Scientist: How does the starting design, a 63-residue minibinder, sit on its target, an HPt domain-containing protein from Pseudomonas?

The target sequence is MHTLVGSEPTMLQHILSELLSNNRTDLQTLETLLRDQATAELSELAHRIKGAARVVKGEQLVESCRQLEDACQSPDLNMPLVSDCVEQVKQAIVTLEQQLLEQYDGSAPLAG

The starting binder is MTLEEIIRIVDENPQYLAPSAKPAAIYAIVVQGKSLDEVGRFALEQIRSFKRFRRRRRRRRSQ

This is the structural model for those sequences.
Amino acid sequence: MHTLVGSEPTMLQHILSELLSNNRTDLQTLETLLRDQATAELSELAHRIKGAARVVKGEQLVESCRQLEDACQSPDLNMPLVSDCVEQVKQAIVTLEQQLLEQYDGSAPLAG
Amino acid sequence: MTLEEIIRIVDENPQYLAPSAKPAAIYAIVVQGKSLDEVGRFALEQIRSFKRFRRRRRRRRSQ
């Protein structure tokens, strides 16, 4: 994220920075849990990420989290499917970041 | 509902709401124009949904 110069939007810059930082943490945790085959923890993380994504209307991320959650809760675990769902969630996180950055850039000139 | 109430709900429930839920809620209100009531109801619904999910899994101890 580029550092924006200007005092009025500092709260929004901080909020966006927190979102990006938490996304980096979520990406790392997803990989760690997948590597450890910790599917119960993956399901809980997917549920929490889904909740945050719904708030900002990140529909792709909501759907990918739902699919990951369902795959982790299946009585017949399919680890290749779980791995694919994790990759879909990771890609959706990156897509959401781009969407939020574009919304922010469009708001900053109008808000300033 | 007020923004401070929403922030408190998120800060008090980290086991049910991701850390990103707080900045996401503020972003949704400030940038996306969502109402405080909509975002607040959403946060409460997420907590209830997760509590129900965890309660069901713990009750499976009826082994």

Colleague: All the structures and binding changes here are a computational model's predictions, not observations. The binder's second helix lays Pro23, Ile26, Tyr27, Val30 and Val31 over a largely hydrophobic patch that includes target Leu12, Ile15, Leu16, Leu19 and Leu100. On its third helix, Phe42 meets target Arg54 and Val55, while Phe50 rests against target Glu44, His47 and Arg48. Binder Arg54 forms a salt bridge with target Glu44.

Scientist: Each round modifies the best binder so far, the baseline. What does glutamine 32 to leucine do?

Colleague: It performs about level with the start in silico. At the end of the second helix, Gln32 hydrogen-bonds to target Gln103 and the backbone of target Val56. Leucine gives up those bonds but still rests on Val56, so they appear dispensable. The baseline stays.

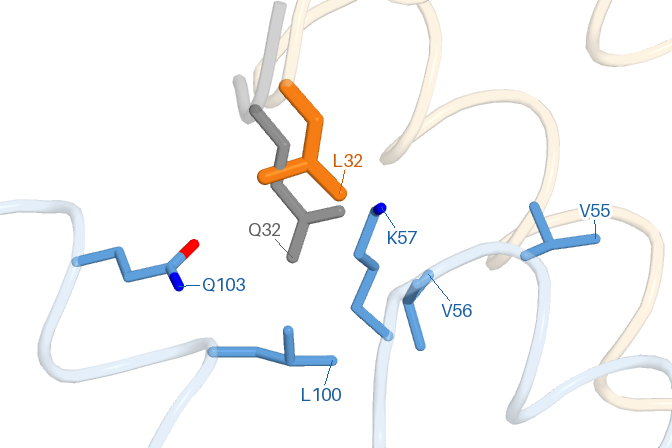
Glutamine 32 (gray) to leucine (orange) is shown with target Val56, Lys57 and Gln103 (blue). Each close-up shows one of several predicted models, with close polar atoms joined by dashes; some don't hold up in repeat predictions, and the text doesn't count them.

Scientist: And valine 39 to leucine?

Colleague: That underperforms in silico. Val39, in the third helix, only grazes target Val55, and with leucine the binder has no reliable placement. The larger side chain may disturb the binder's own packing, but the contacts cannot establish that.

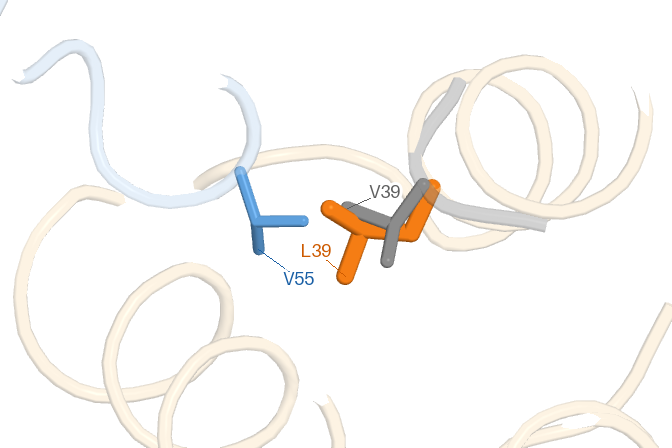
Valine 39 to leucine is shown beside target Val55.

Scientist: What about tyrosine 27 to glutamate with glutamine 46 to arginine?

Colleague: The pair is predicted to destabilize the complex greatly. Tyr27 lies against target Leu16, Leu19 and Leu100, hydrogen-bonding to the Leu100 backbone and to Gln103. Binder Gln46, in the third helix, sits on target Gly51. The variant finds no dependable pose. Putting a charge among leucines is a likely cause, though arginine could contribute.

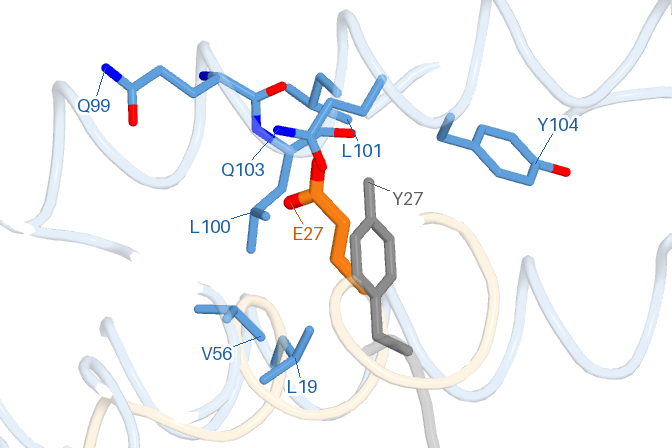
Tyrosine 27 to glutamate is overlaid on the earlier pose, near target Leu19, Leu100 and Gln103.

Scientist: How does phenylalanine 42 to tyrosine fare?

Colleague: Predicted stability hardly changes, so phenylalanine stays. Tyrosine keeps the contact with target Val55 but loses target Arg54, while binder Arg57 gains a salt bridge to target Glu44. The added hydroxyl finds no bonding partner on the target.

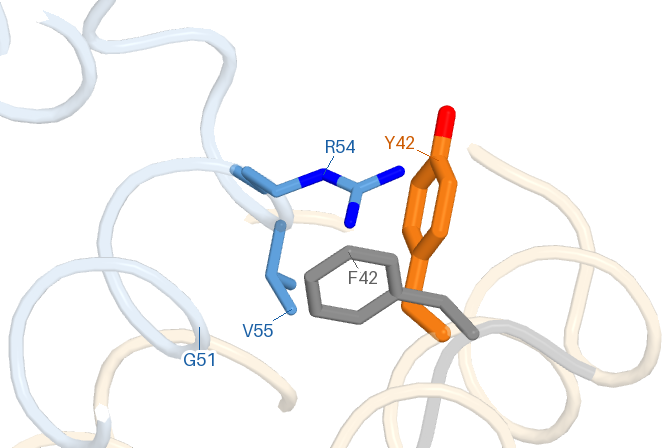
Phenylalanine 42 to tyrosine appears with target Gly51, Arg54 and Val55.

Scientist: And phenylalanine 50 to tyrosine?

Colleague: It ties in silico and is not kept. The ring still meets target His47 and Arg48 but leaves Glu44, whose salt bridge passes from binder Arg54 to binder Arg57. Binder Gln46 also bonds to the backbone of target His47. These shifts may roughly cancel.

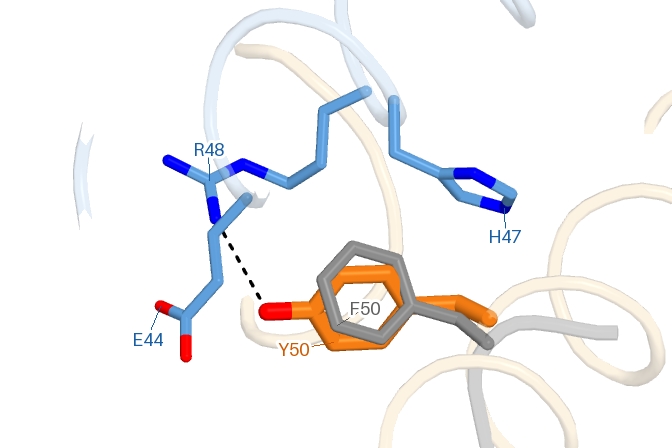
Phenylalanine 50 to tyrosine appears with target Glu44, His47 and Arg48.

Scientist: What happens with phenylalanine 42 to methionine?

Colleague: This substitution is predicted to stabilize the complex, and it enters the baseline. Methionine touches target Arg54 and Val55, as the ring does, but its flexible chain may fit them more comfortably. Farther along the helix, Gln46 gains a hydrogen bond to the backbone of target His47, and binder Arg57 reaches target Ala40.

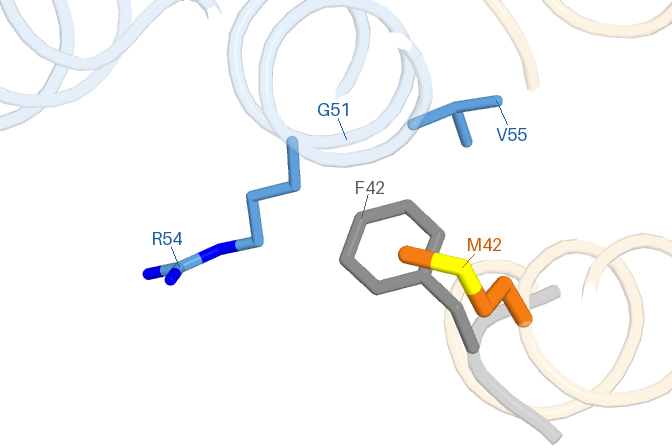
Phenylalanine 42 to methionine is shown with target Gly51, Arg54 and Val55.

Scientist: What about glutamine 32 to tyrosine?

Colleague: The prediction is essentially unchanged, and so is the baseline. Tyrosine keeps the bond to the backbone of target Val56, and adds contact with target Lys57 and a hydrogen bond to Gln103. A better-connected side chain need not improve predicted binding.

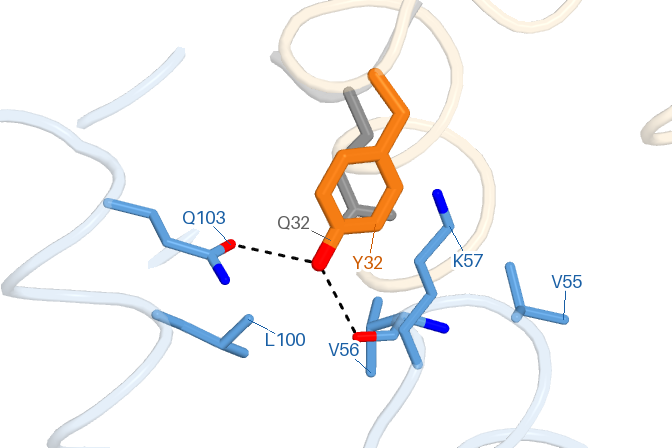
Glutamine 32 to tyrosine is shown with target Val56, Lys57 and Gln103.

Scientist: And proline 23 to valine?

Colleague: It underperforms badly in silico. Both residues touch target Ile15, Glu18 and Leu19, so the contacts do not explain the drop. Proline's restricted backbone may help shape the early part of the second helix.

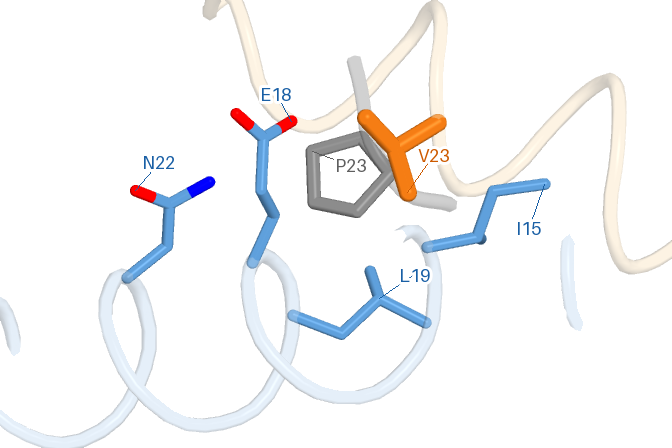
Proline 23 to valine appears among target Ile15, Glu18 and Leu19.

Scientist: How about glutamine 46 to tyrosine plus phenylalanine 50 to valine?

Colleague: Together they are predicted to destabilize the complex. Tyr46 stays on target Gly51 and bonds to the target backbone at Arg48 instead of His47. Binder Val50 loses target Glu44 and only brushes His47 and Arg48. Removing the broad ring is a plausible cost, but this round cannot separate the substitutions.

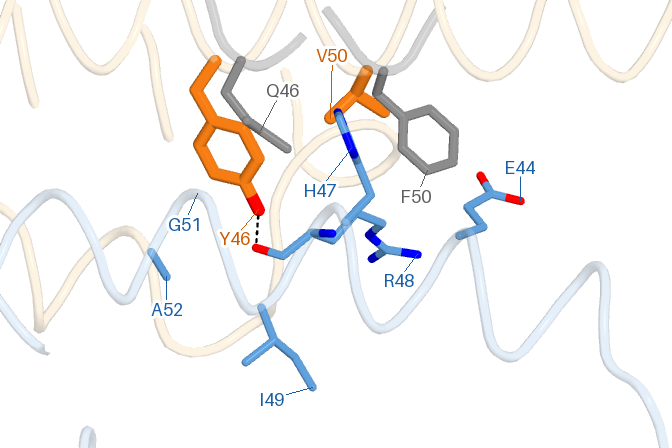
Glutamine 46 to tyrosine and phenylalanine 50 to valine appear with target Glu44, His47, Arg48 and Gly51.

Scientist: What does methionine 42 to valine do?

Colleague: Valine underperforms in silico, so methionine stays. Contact with target Arg54 and Val55 survives, though binder Pro19 no longer packs against target Asn22. A short, beta-branched residue may fill the space less well, and it generally suits a helix less.

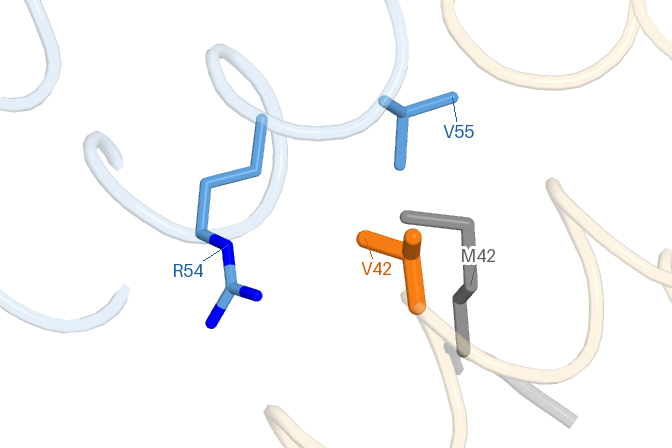
Methionine 42 to valine is shown beside target Arg54 and Val55.

Scientist: And proline 19 to isoleucine?

Colleague: It outperforms the baseline by a wide margin in silico and is carried forward. In the loop before the second helix, isoleucine keeps the backbone hydrogen bond to target Asn22 and the packing against Asn22 and Asp26, and also reaches target Thr25. Either the added surface or release from proline's backbone constraint could matter.

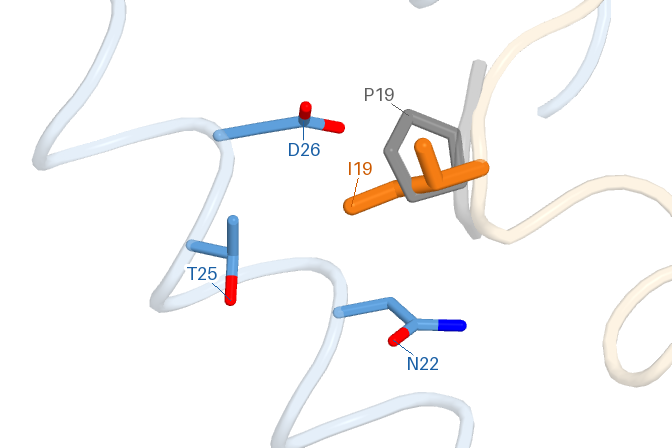
Proline 19 to isoleucine is shown with target Asn22, Thr25 and Asp26.

Scientist: What about glutamine 32 to methionine with arginine 57 to glutamate?

Colleague: The pair is predicted to stabilize the complex, and both join the baseline. Met32 gives up glutamine's hydrogen bonds and lies along target Val56 and Lys57, while binder Lys34 gains a bond to the backbone of target Val55. In the third helix, Arg57 only skims target Ala40, whereas glutamate hydrogen-bonds to target Gln73. Neither substitution can take the credit alone.

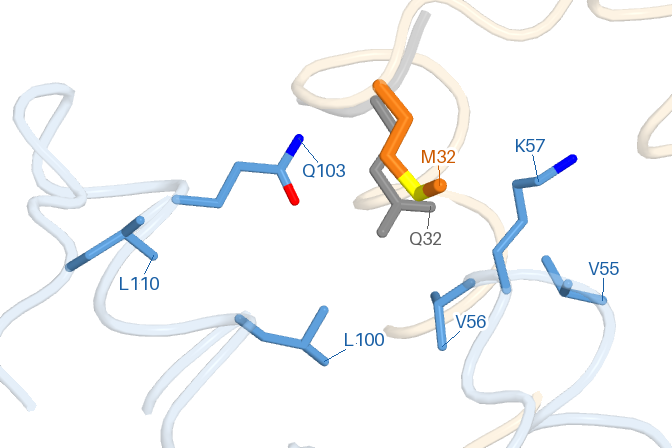
Glutamine 32 to methionine appears with target Val55, Val56, Lys57 and Gln103.

Scientist: How does alanine 24 to aspartate fare?

Colleague: It is predicted to destabilize the complex severely. Ala24, in the second helix, lightly touches target Leu19, Ala52, Val55 and Val56, and with aspartate the binder's placement becomes uncertain. That hydrophobic recess probably has little room and nothing to offset a buried charge.

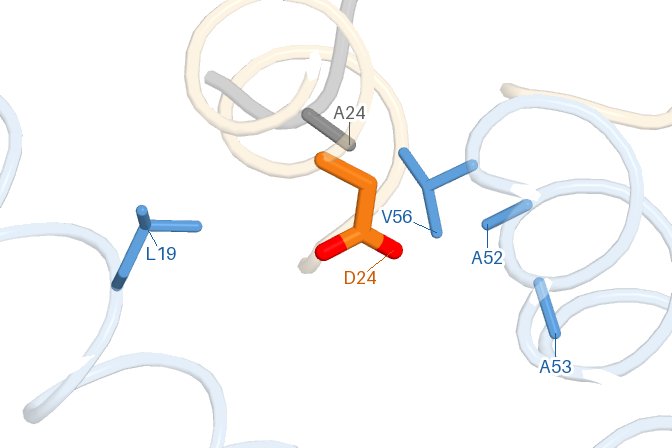
Alanine 24 to aspartate appears among target Leu19, Ala52 and Val56.

Scientist: And methionine 32 to alanine with phenylalanine 53 to isoleucine?

Colleague: This variant underperforms heavily in silico. Ala32 falls short of target Val56 and Lys57. In the third helix, Phe53 covers target Ser43, Glu44 and His47, but isoleucine retains only His47. Hydrogen bonds from binder Ser20, Lys34 and Glu57 also disappear. Thinner packing at either site could be responsible.

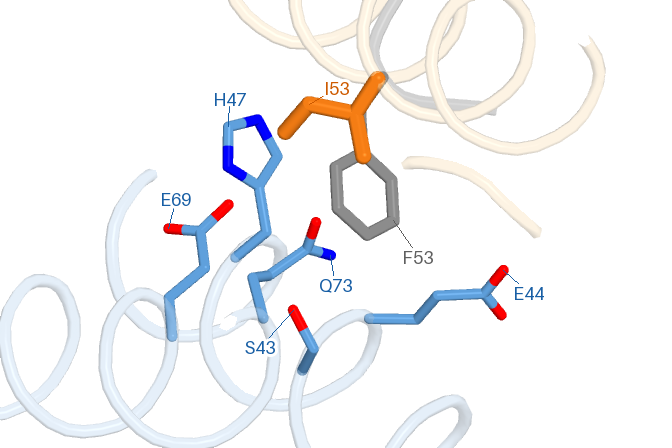
Phenylalanine 53 to isoleucine is shown with target Ser43, Glu44 and His47.

Scientist: What happens with isoleucine 19 to valine?

Colleague: The two are comparable in silico, and isoleucine stays. Valine keeps the backbone bond and packing with target Asn22 but loses Thr25 and Asp26. This suggests that isoleucine's advantage over proline owes more to backbone freedom or a branched side chain than to reaching target Thr25.

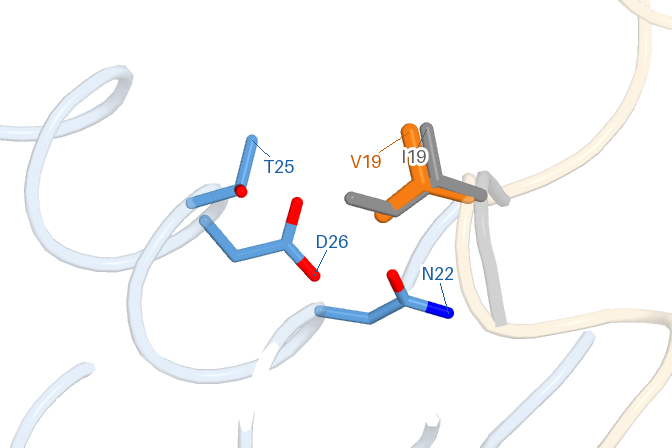
Isoleucine 19 to valine appears with target Asn22, Thr25 and Asp26.

Scientist: How about glutamine 15 to tyrosine plus phenylalanine 53 to lysine?

Colleague: That combination is predicted to destabilize the complex. In the binder's loop, Gln15 only grazes target Arg48, whereas tyrosine bonds to it through its backbone. Binder Lys53 keeps the ring's neighbors, adding a hydrogen bond to target Ser43 and a salt bridge to target Glu69. Losses elsewhere may outweigh these gains: binder Ser20 no longer bonds to target Asn22, nor binder Tyr27 to the backbone of target Leu100.

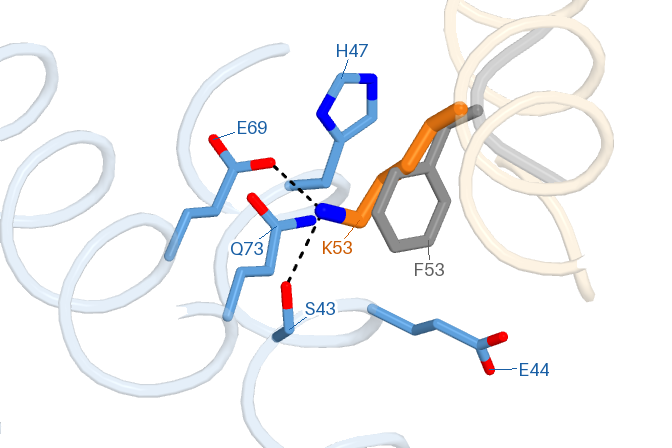
Phenylalanine 53 to lysine is shown with target Ser43, Glu44, His47 and Glu69.

Scientist: And alanine 24 to glycine with arginine 54 to lysine?

Colleague: In silico, the pair underperforms by a large margin. Neither new residue holds a steady contact with the target, so both alanine's light hydrophobic touch and the salt bridge to target Glu44 are gone. Glycine may also loosen the helix, though the blame cannot be divided.

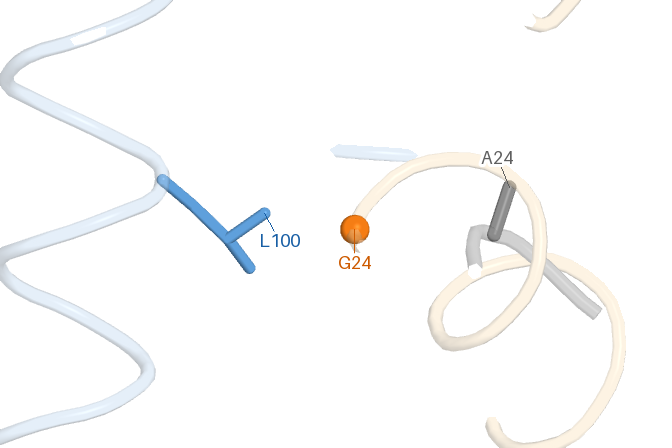
Alanine 24 to glycine is shown near target Leu100, with the old binder overlaid on the new pose.

Scientist: What does tyrosine 16 to glutamate do?

Colleague: It is predicted to be about neutral and is not adopted. Either side chain in this loop merely brushes target Arg48, and glutamate forms no salt bridge despite its opposite charge. The backbone of binder Gln15 gains a bond to that arginine without evident benefit.

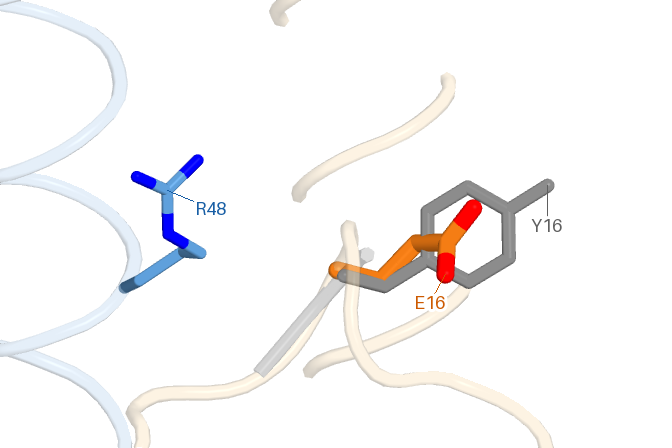
Tyrosine 16 to glutamate appears beside target Arg48.

Scientist: What about alanine 25 to lysine with methionine 32 to valine?

Colleague: They are predicted to destabilize the complex sharply. Lys25, in the second helix, presses on target Val55, which alanine scarcely reaches. Binder Val32 loses target Val56 and Lys57, and binder Lys34 loses its bond to the target backbone. Crowding by lysine and valine's short reach are both possible causes.

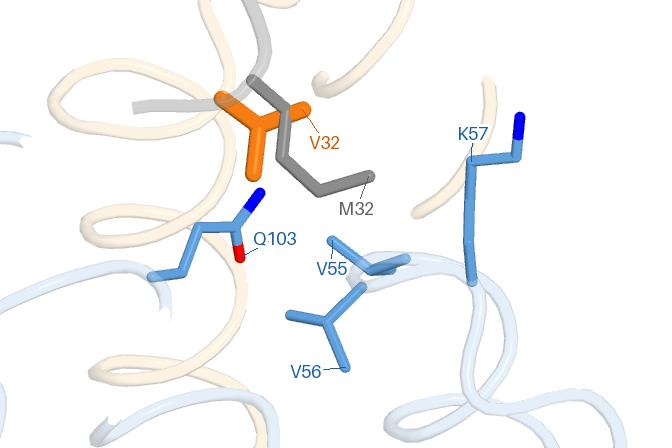
Methionine 32 to valine is shown with target Val55, Val56, Lys57 and Gln103.

Scientist: Which design is best overall?

Colleague: The one combining proline 19 to isoleucine, glutamine 32 to methionine, phenylalanine 42 to methionine and arginine 57 to glutamate. It far outperforms the start in silico, with a confidently predicted interface.

Its sequence is MTLEEIIRIVDENPQYLAISAKPAAIYAIVVMGKSLDEVGRMALEQIRSFKRFRRRERRRRSQ

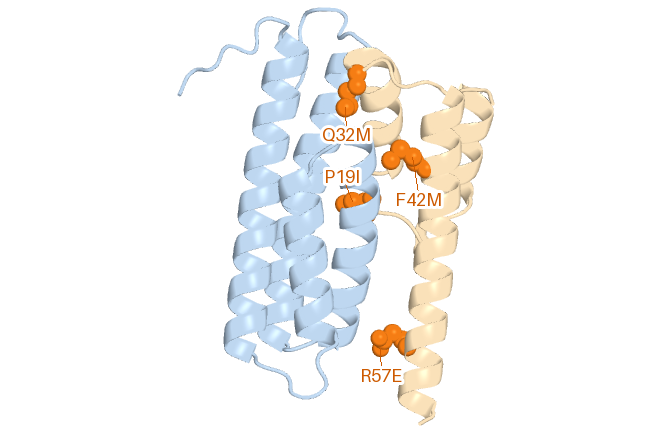
The final complex shows the target in pale blue, the binder in pale orange and the changed side chains as orange spheres.

Scientist: So what does this target want from a binder?

Colleague: The predictions favor a second helix that covers the target's leucine-rich patch with Pro23, Tyr27 and their aliphatic neighbors, with small Ala24 facing the recess. In the preceding loop, they favor isoleucine or valine at 19 against target Asn22. Flexible methionine does best at binder position 42, and position 32 seems to need enough length to reach target Val56.

Along the third helix, the favored design holds Phe50 and Phe53 against the surface around target His47, with binder Arg54 paired to target Glu44 and binder Glu57 to target Gln73. Those preferences, like the ones for Tyr27 and for length at 32, rest largely on paired substitutions and are less certain.

The predictions argue against placing charge in the hydrophobic patch, swapping Pro23 for valine, enlarging Val39 to leucine, or shortening the binder's large packing residues. Extra hydrogen bonds and salt bridges alone are no assurance of better predicted binding.